Mutating a nanobody against a response regulator domain

The target is a response regulatory domain-containing protein from unclassified Candidatus Rokubacteria, and the sequence here may be just one domain of it. The nanobody's site spans helices and strands, mixing hydrophobic side chains with several glutamates.

Target: MRILVIDDHPEVALLMAEALESEGHEAVIAGSGEEGLQAIDQSPPDAVFLDVVMPGIDGIEVLRRIRAKRPHLPVILVSGTVSATQIATARELGVTDVLRKPAPLNHFAEALARVRPA

Starting nanobody: QVQLQESGGGLVQAGGSLRVSCAASGRTRLIHLTAWFRQAPGKEREFLAAMSRDDTTHYGDSVRGRFTISRDYAKNSVDLQLDGLRPEDTAVYYCAATLLFLTNFGEERFSYWGQGTQVTVSS

Backbone model:
């Protein structure tokens, strides 16, 4: 699958990308919400791993903008902490799954196994 | 993990042309963008052009119209055609790669670098 990772922490994003590539997926990283949205518009991925806490537009706002154009694009939120309000908003926006940081790398493959392109 | 090797540099007369090539080996699935930079003595590295995995191209302002980036599928390389060369184009030309989707092409955004190939343009 073609996977976009949106995360402003380069070491974490690289570890996720390496794990995804070792499972046979193609990964690309956007280091900000704005770059992530531009990457989706240029070449829509099969799924998105989206960090919640980022400078500028955060992951919840990125999810909202994704859903305005692509209601069926699978999006998996990845976060160290999320408020109950953020989880509720993400579920209203149709988030595919939520994973906590730090997550064992095999959890990303398991989350992708539940993904179905629309 | 990813190794990059440039080739095709050399000596050329002003007004001439060269093609430089960048071959990648190792975990090449970690490459989203391949770019060409150059560095003249005493100057900072300058972005020239980039090509994404989906063949989208980007050009720096100083070389737009004279240099062309392309993928050679037979060689599995990313090439830069250097046309209309001037003595000012004398530099070491570097191939670089990153997994990042970028909207700006600062050298600090690129994780993998080749050793460079010298291009010398005589007057």
């Amino acid at each position: 699958m073609r996977i976009l990772v949106i995360d402003d922490h380069p070491e974490v994003a690289l570890l996720m990308a390496e794990a995804l590539e070792s499972e046979g997926h193609e990964a690309v990283i956007a280091g900000s919400g704005e770059e992530g949205l531009q990457a989706i518009d240029q070449s829509p991925p099969d799924a998105v791993f989206l960090d919640v806490v980022m400078p500028g537009i955060d992951g919840i706002e990125v999810l909202r903008r994704i859903r305005a154009k692509r209601p069926h694009l699978p999006v998996i939120l990845v976060s160290g902490t999320v408020s109950a309000t953020q989880i509720a908003t993400a579920r209203e926006l149709g988030v595919t799954d939520v994973l906590r940081k730090p997550a064992p790398l095999n959890h990303f493959a398991e989350a992708l196994a539940r993904v179905r392109p629309a | 993990q990813v190794q990059l090797q440039e080739s095709g540099g050399g000596l050329v007369q002003a007004g001439g042309s060269l093609r430089v090539s960048c071959a990648a080996s190792g975990r090449t699935r970690l490459i989203h963008l391949t770019a060409w930079f150059r560095q003249a003595p005493g100057k900072e590295r300058e972005f020239l052009a980039a090509m994404s995995r989906d063949d989208t191209t980007h050009y720096g302002d100083s070389v737009r119209g004279r240099f062309t980036i392309s993928r050679d599928y037979a060689k599995n390389s990313v090439d830069l055609q250097l046309d209309g060369l001037r003595p000012e184009d004398t530099a070491v030309y570097y191939c670089a790669a990153t997994l990042l989707f970028l909207t700006n092409f600062g050298e600090e955004r690129f994780s993998y670098w080749g050793q460079g190939t010298q291009v010398t343009v005589s007057s």

The structures and binding effects described here may be plausible, but all are computed rather than measured. Numbering is sequential along each chain, not by an antibody scheme. Each step mutates the best nanobody so far, called the parent, and residues are the nanobody's unless identified as the target's.

Problem: L99 in CDR3 rests against target V28 and I29 and shares a backbone hydrogen bond with the latter. What does L99H do?

Solution: The predicted effect is positive, and L99H is kept. Histidine trades those contacts for target L14, while L30 gains packing with target A17 and R53 a salt bridge to target E21. The loops may settle better as a group.

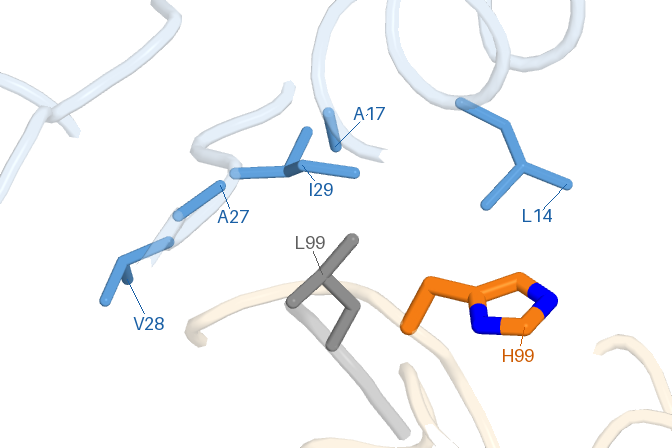
L99H, with the old side chain gray, the new one orange, and target residues including L14, V28 and I29 blue. In every panel, a dashed line is a polar contact in that particular model; the discussion ignores those that don't recur across predictions.

Problem: F101 in CDR3 pairs its backbone with target I29 and nestles among target E35, Q38, A39 and Q42. How does F101L fare?

Solution: The predicted effect is strongly negative, leaving no reliable binding pose. Leucine is hydrophobic too, but probably cannot fill the ring's space.

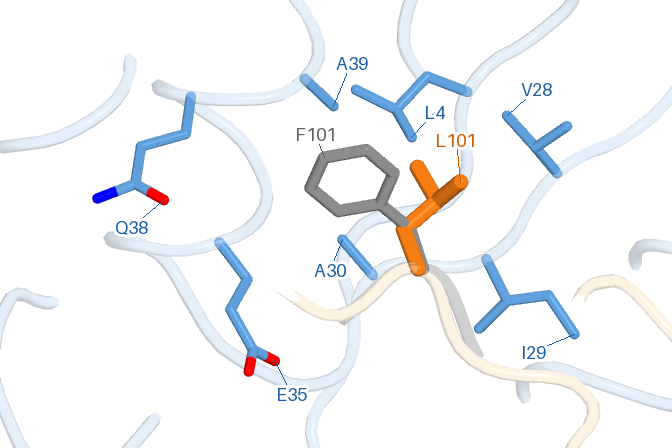
F101L beside target I29, E35, Q38 and A39.

Problem: R27 in CDR1 forms a salt bridge with target E18. What follows from R27N?

Solution: The predicted effect is neutral, so the parent stays. Asparagine hydrogen-bonds to the same glutamate, suggesting that a polar contact suffices.

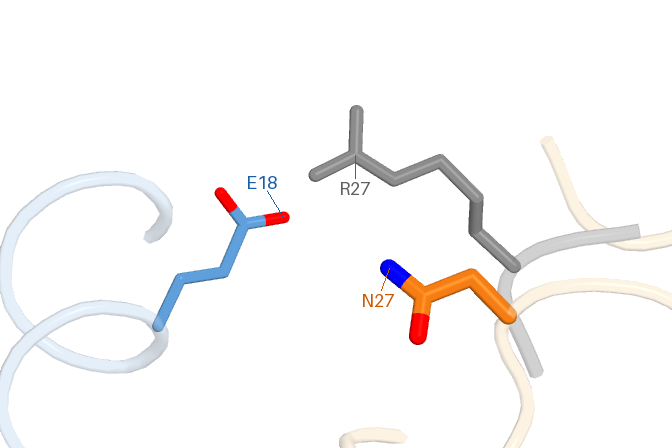
R27N beside target E18.

Problem: N104 in CDR3 only grazes target E35. What happens with N104I?

Solution: This step is predicted to be neutral and is not kept. Isoleucine finds no lasting contact, and T103 loses its hydrogen bonds to target E35 at no evident net cost.

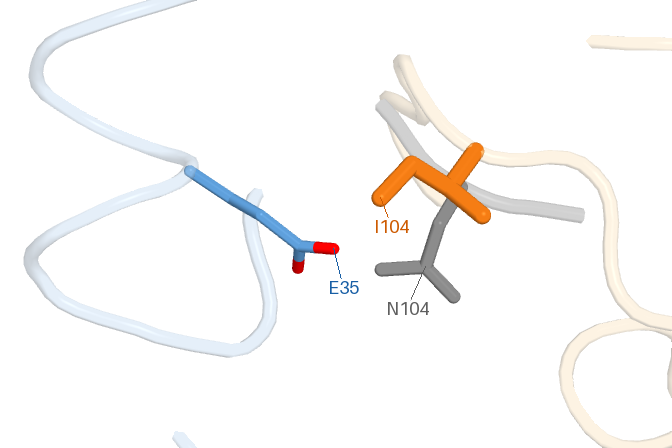
N104I near target E35.

Problem: T103 in CDR3 hydrogen-bonds to target E35 through backbone and side chain, and both bonds to and leans on target Q38. What about T103N?

Solution: With a neutral predicted effect, the parent stands. Asparagine keeps the backbone bond and the bond to target Q38 and packs against both residues, apparently a fair exchange.

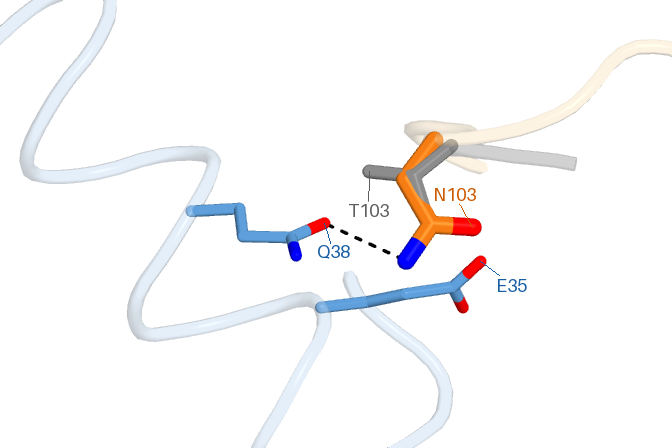
T103N beside target E35 and Q38.

Problem: In CDR3, L100 lies against target I29, and N104 brushes target E35. What does L100G/N104D do?

Solution: The predicted effect is negative. Glycine hardly reaches target I29, and aspartate puts a like charge near target E35. Lost packing, a looser loop or repulsion could each contribute.

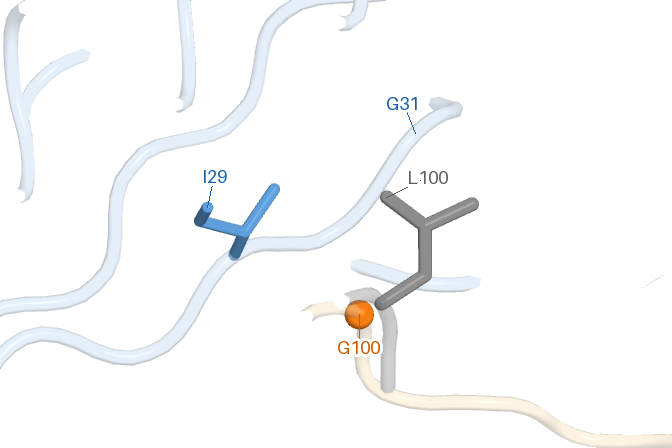
L100G beside target I29 and G31.

Problem: F101 sits between target I29 and the helix carrying target E35 through Q42. What comes of F101G?

Solution: The effect is predicted to be strongly negative, and the nanobody cannot be placed with confidence. Removing the side chain probably removes a central anchor.

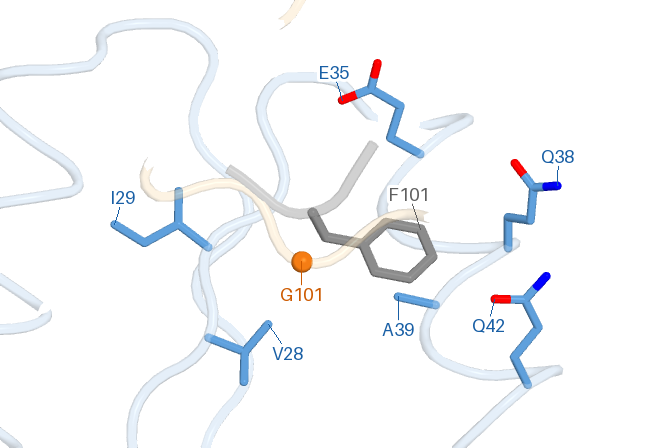
F101G beside target I29, E35, Q38, A39 and Q42.

Problem: L100 packs against target I29 alone. How does L100F fare?

Solution: The predicted effect is positive, and L100F joins the parent. The ring covers target P10, I29, A30 and G31, a largely nonpolar patch that likely suits a broad, flat side chain.

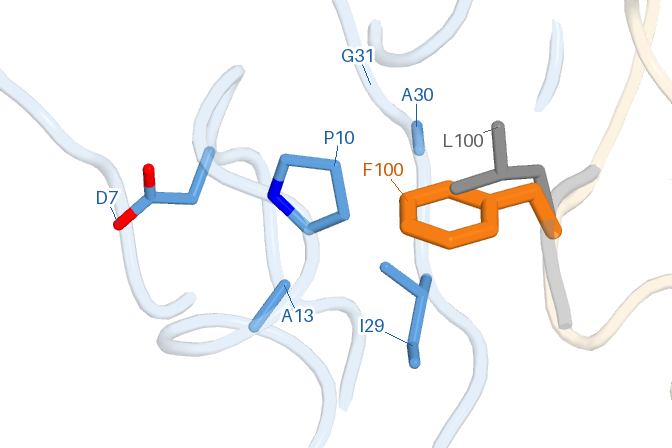
L100F beside target P10, I29, A30 and G31.

Problem: N104 still skims target E35. What does N104D do alone?

Solution: Its predicted effect is neutral, and it is dropped. The like charge near target E35 seems tolerated, which points to L100G in the earlier pair, although the parent has since changed.

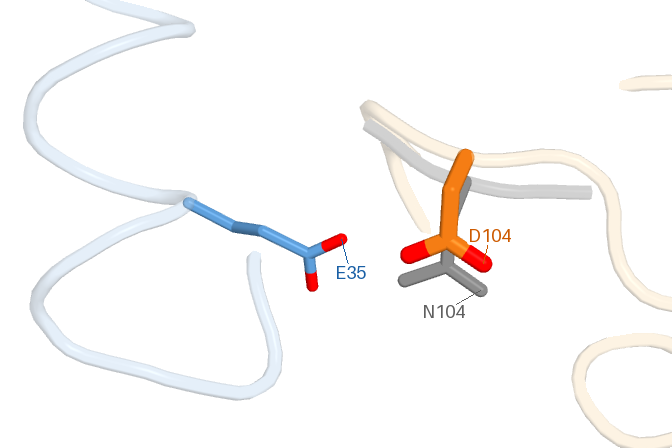
N104D near target E35.

Problem: R53 in CDR2 forms a salt bridge with target E21 and hydrogen-bonds to the backbone of target A27, while F100 covers its patch. What follows from R53K/F100L?

Solution: The pair is neutral in the prediction, so the parent remains. Lysine scarcely meets target E21, and leucine reaches only target I29. The contacts do not explain why undoing L100F costs nothing apparent here.

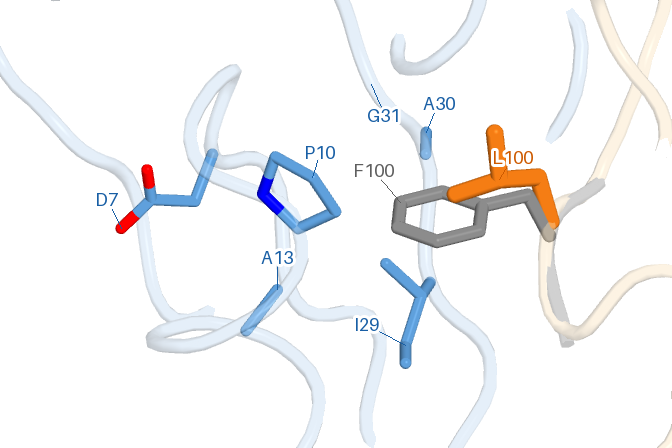
F100L beside target P10, I29, A30 and G31.

Problem: R27 pairs with target E18, L30 in CDR1 rests on target E18 and E21, and F100 spans the patch around target I29. What about R27N/L30F/F100N?

Solution: A strongly negative effect is predicted. N27 just brushes target E18, F30 keeps leucine's partners, and N100 retains only target I29, though H32 gains target V28. Losing the ring at 100 is a plausible cause, but this step does not isolate it.

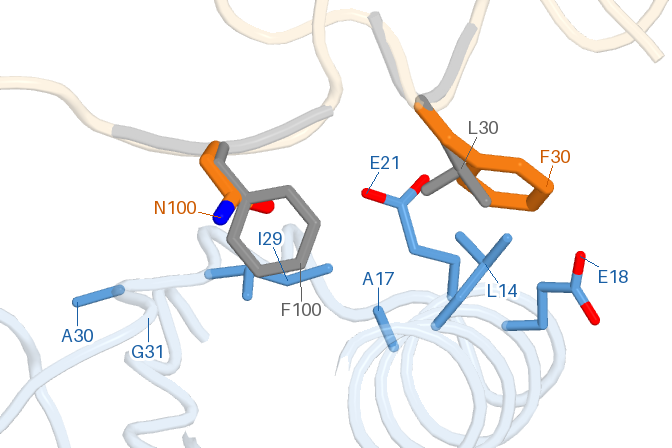
F100N and L30F with target E18, E21, I29, A30 and G31.

Problem: Along CDR3, F100 covers its patch, L102 grazes target E35, and T103 contacts target E35 and Q38. What does F100D/L102M/T103I do?

Solution: The predicted effect is strongly negative, and no dependable pose emerges. A charge on the nonpolar patch and the loss of threonine's hydroxyl are both possible reasons.

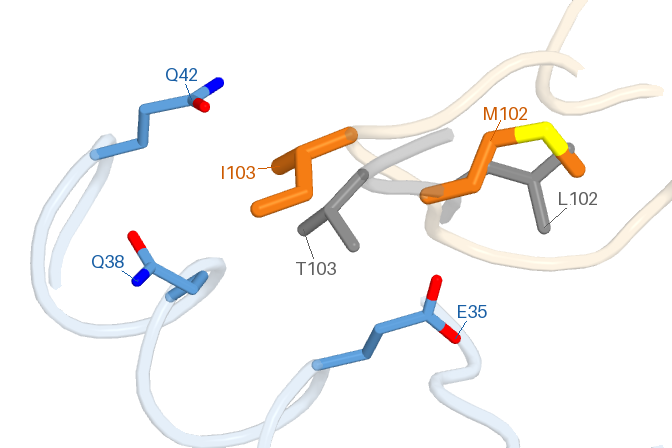
T103I and L102M laid onto the parent's pose, near target E35, Q38 and Q42.

Problem: T56 and H58 in CDR2 make no consistent contact with the target. What happens with T56I/H58N?

Solution: The predicted effect is positive, and both carry forward. I56 packs against target Q42, while N58 stays out of contact. H32 gains target V28, and D54 forms a salt bridge with target R2 despite nearing the like charge of target E26. A wider interface may explain the gain, which belongs to the pair.

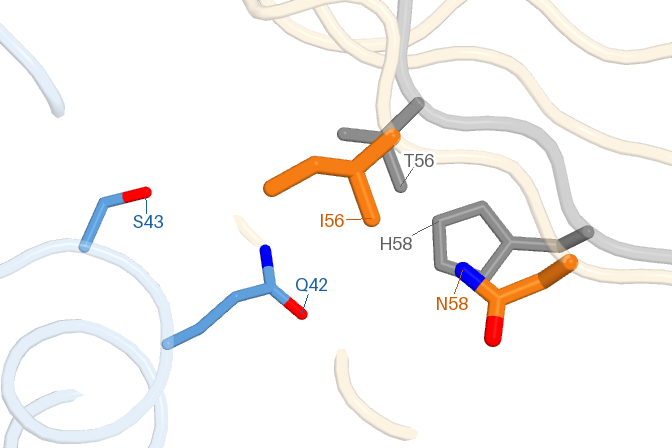
T56I/H58N near target Q42 and S43.

Problem: E107 in CDR3 has no regular partner on the target. How does E107P fare?

Solution: The predicted effect is neutral, leaving the parent unchanged. Proline has no partner either. R53 gains packing with target E26 while R27 loses its salt bridge to target E18, changes that may cancel.

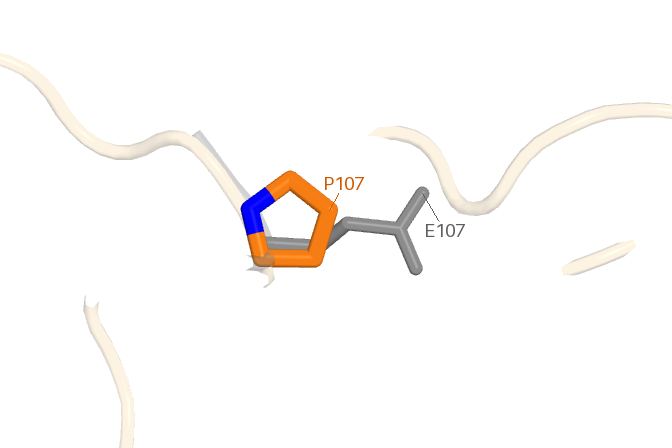
E107P, with no target residue close enough to draw.

Problem: In this parent, F101 keeps its backbone bond to target I29 and its packing along the helix. What does F101L do now?

Solution: Again the predicted effect is strongly negative, with no trustworthy pose. The added contacts elsewhere apparently cannot replace this ring.

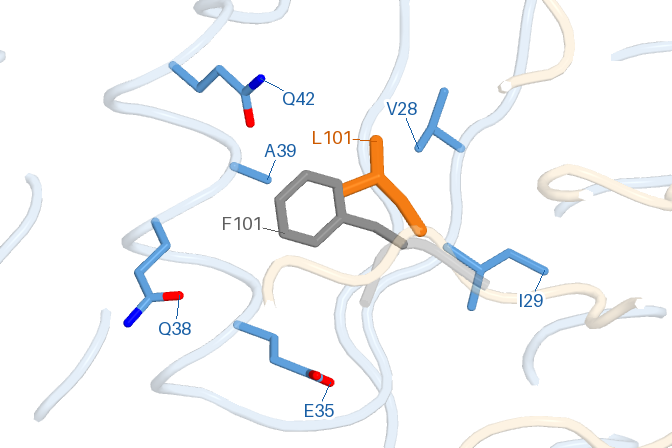
F101L beside target I29, E35, Q38, A39 and Q42.

Problem: T103 hydrogen-bonds twice to target E35 and packs against it and target Q38. What comes of T103Y?

Solution: This mutation has a negative predicted effect. Tyrosine keeps only the packing with target Q38, probably because it is too bulky to sit where threonine does.

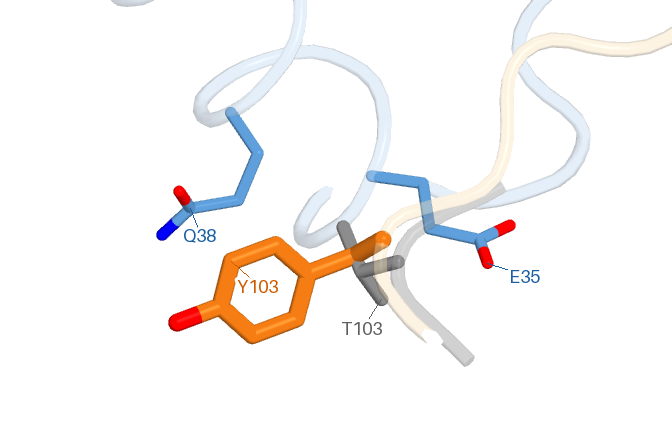
T103Y beside target E35 and Q38.

Problem: R53 engages target E21 and A27, and T103 engages target E35 and Q38. What about R53Y/T103D?

Solution: The predicted effect is strongly negative. Y53 instead hydrogen-bonds to target E26 and packs against target E26 and V28, while D54 loses its bridge to target R2 and its proximity to target E26. D103 keeps the backbone bond and packing but sets a negative charge beside target E35. Lost salt bridges and repulsion may both matter.

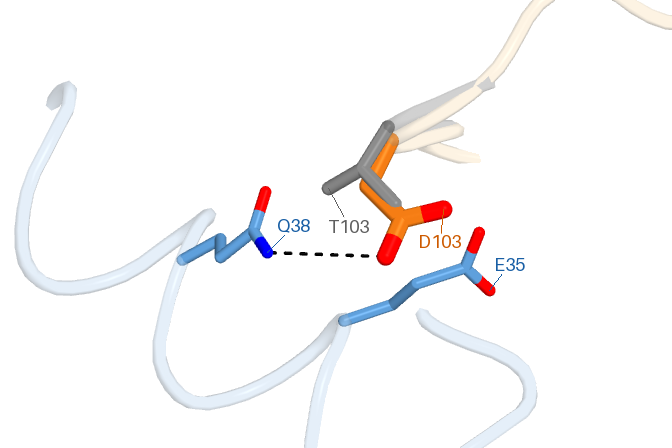
T103D beside target E35 and Q38.

Problem: I31 and L33 in CDR1 and S52 in CDR2 all lack stable target contacts. What does I31L/L33T/S52N do?

Solution: The predicted effect is positive, and all three are kept. N52 hydrogen-bonds to target Q42, and D54 to target S43. Asparagine's longer reach may help, though L31 and T33, still out of contact, could contribute by shaping the loops.

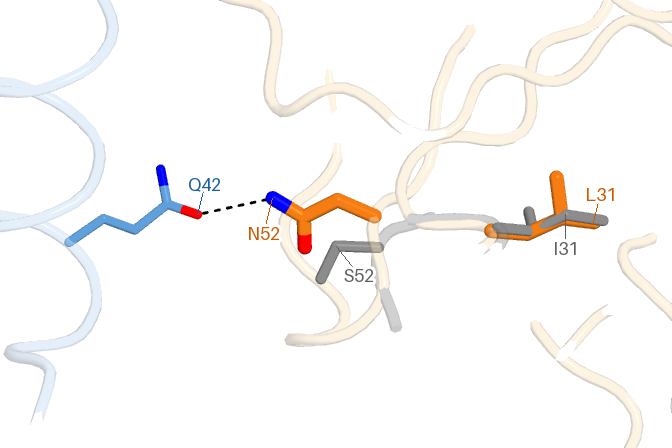
S52N and I31L with target Q42.

The best design carries I31L/L33T/S52N/T56I/H58N/L99H/L100F. Its predicted binding is far better than the starting nanobody's, and its interface is modelled with confidence.

Final nanobody: QVQLQESGGGLVQAGGSLRVSCAASGRTRLLHTTAWFRQAPGKEREFLAAMNRDDITNYGDSVRGRFTISRDYAKNSVDLQLDGLRPEDTAVYYCAATHFFLTNFGEERFSYWGQGTQVTVSS

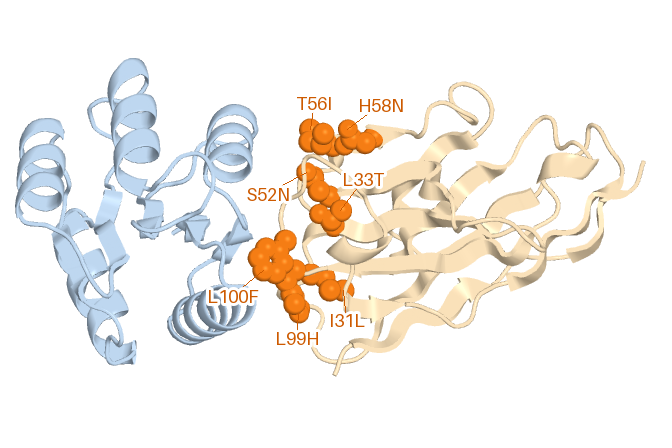
The final complex, with the target pale blue, the nanobody pale orange, and side chains that differ from the start as orange spheres.

The predictions favor a binder built around CDR3. Phenylalanine at 101 packs along the target's helix while its backbone pairs with target I29. Another at 100 covers target P10, A13, I29, A30 and G31, although leucine does as well when paired with R53K. Histidine is preferred to leucine at 99, and a small, uncharged polar residue, threonine or asparagine, suits 103 beside target E35.

Around that core, the favored design has L30 packed against a target helix and N52 and I56 meeting target Q42. Its charges complement the surface: R29, R53 and R109 pair with target E21, E26 and E35 respectively, and D54 with target R2. Positions 27, 104 and 107 tolerate the mutations tried. The predictions argue most clearly against shrinking F101, and also against tyrosine at 103. Glycine, asparagine or aspartate at 100, tyrosine at 53, and aspartate or isoleucine at 103 look risky too, though that evidence comes only from combined mutations.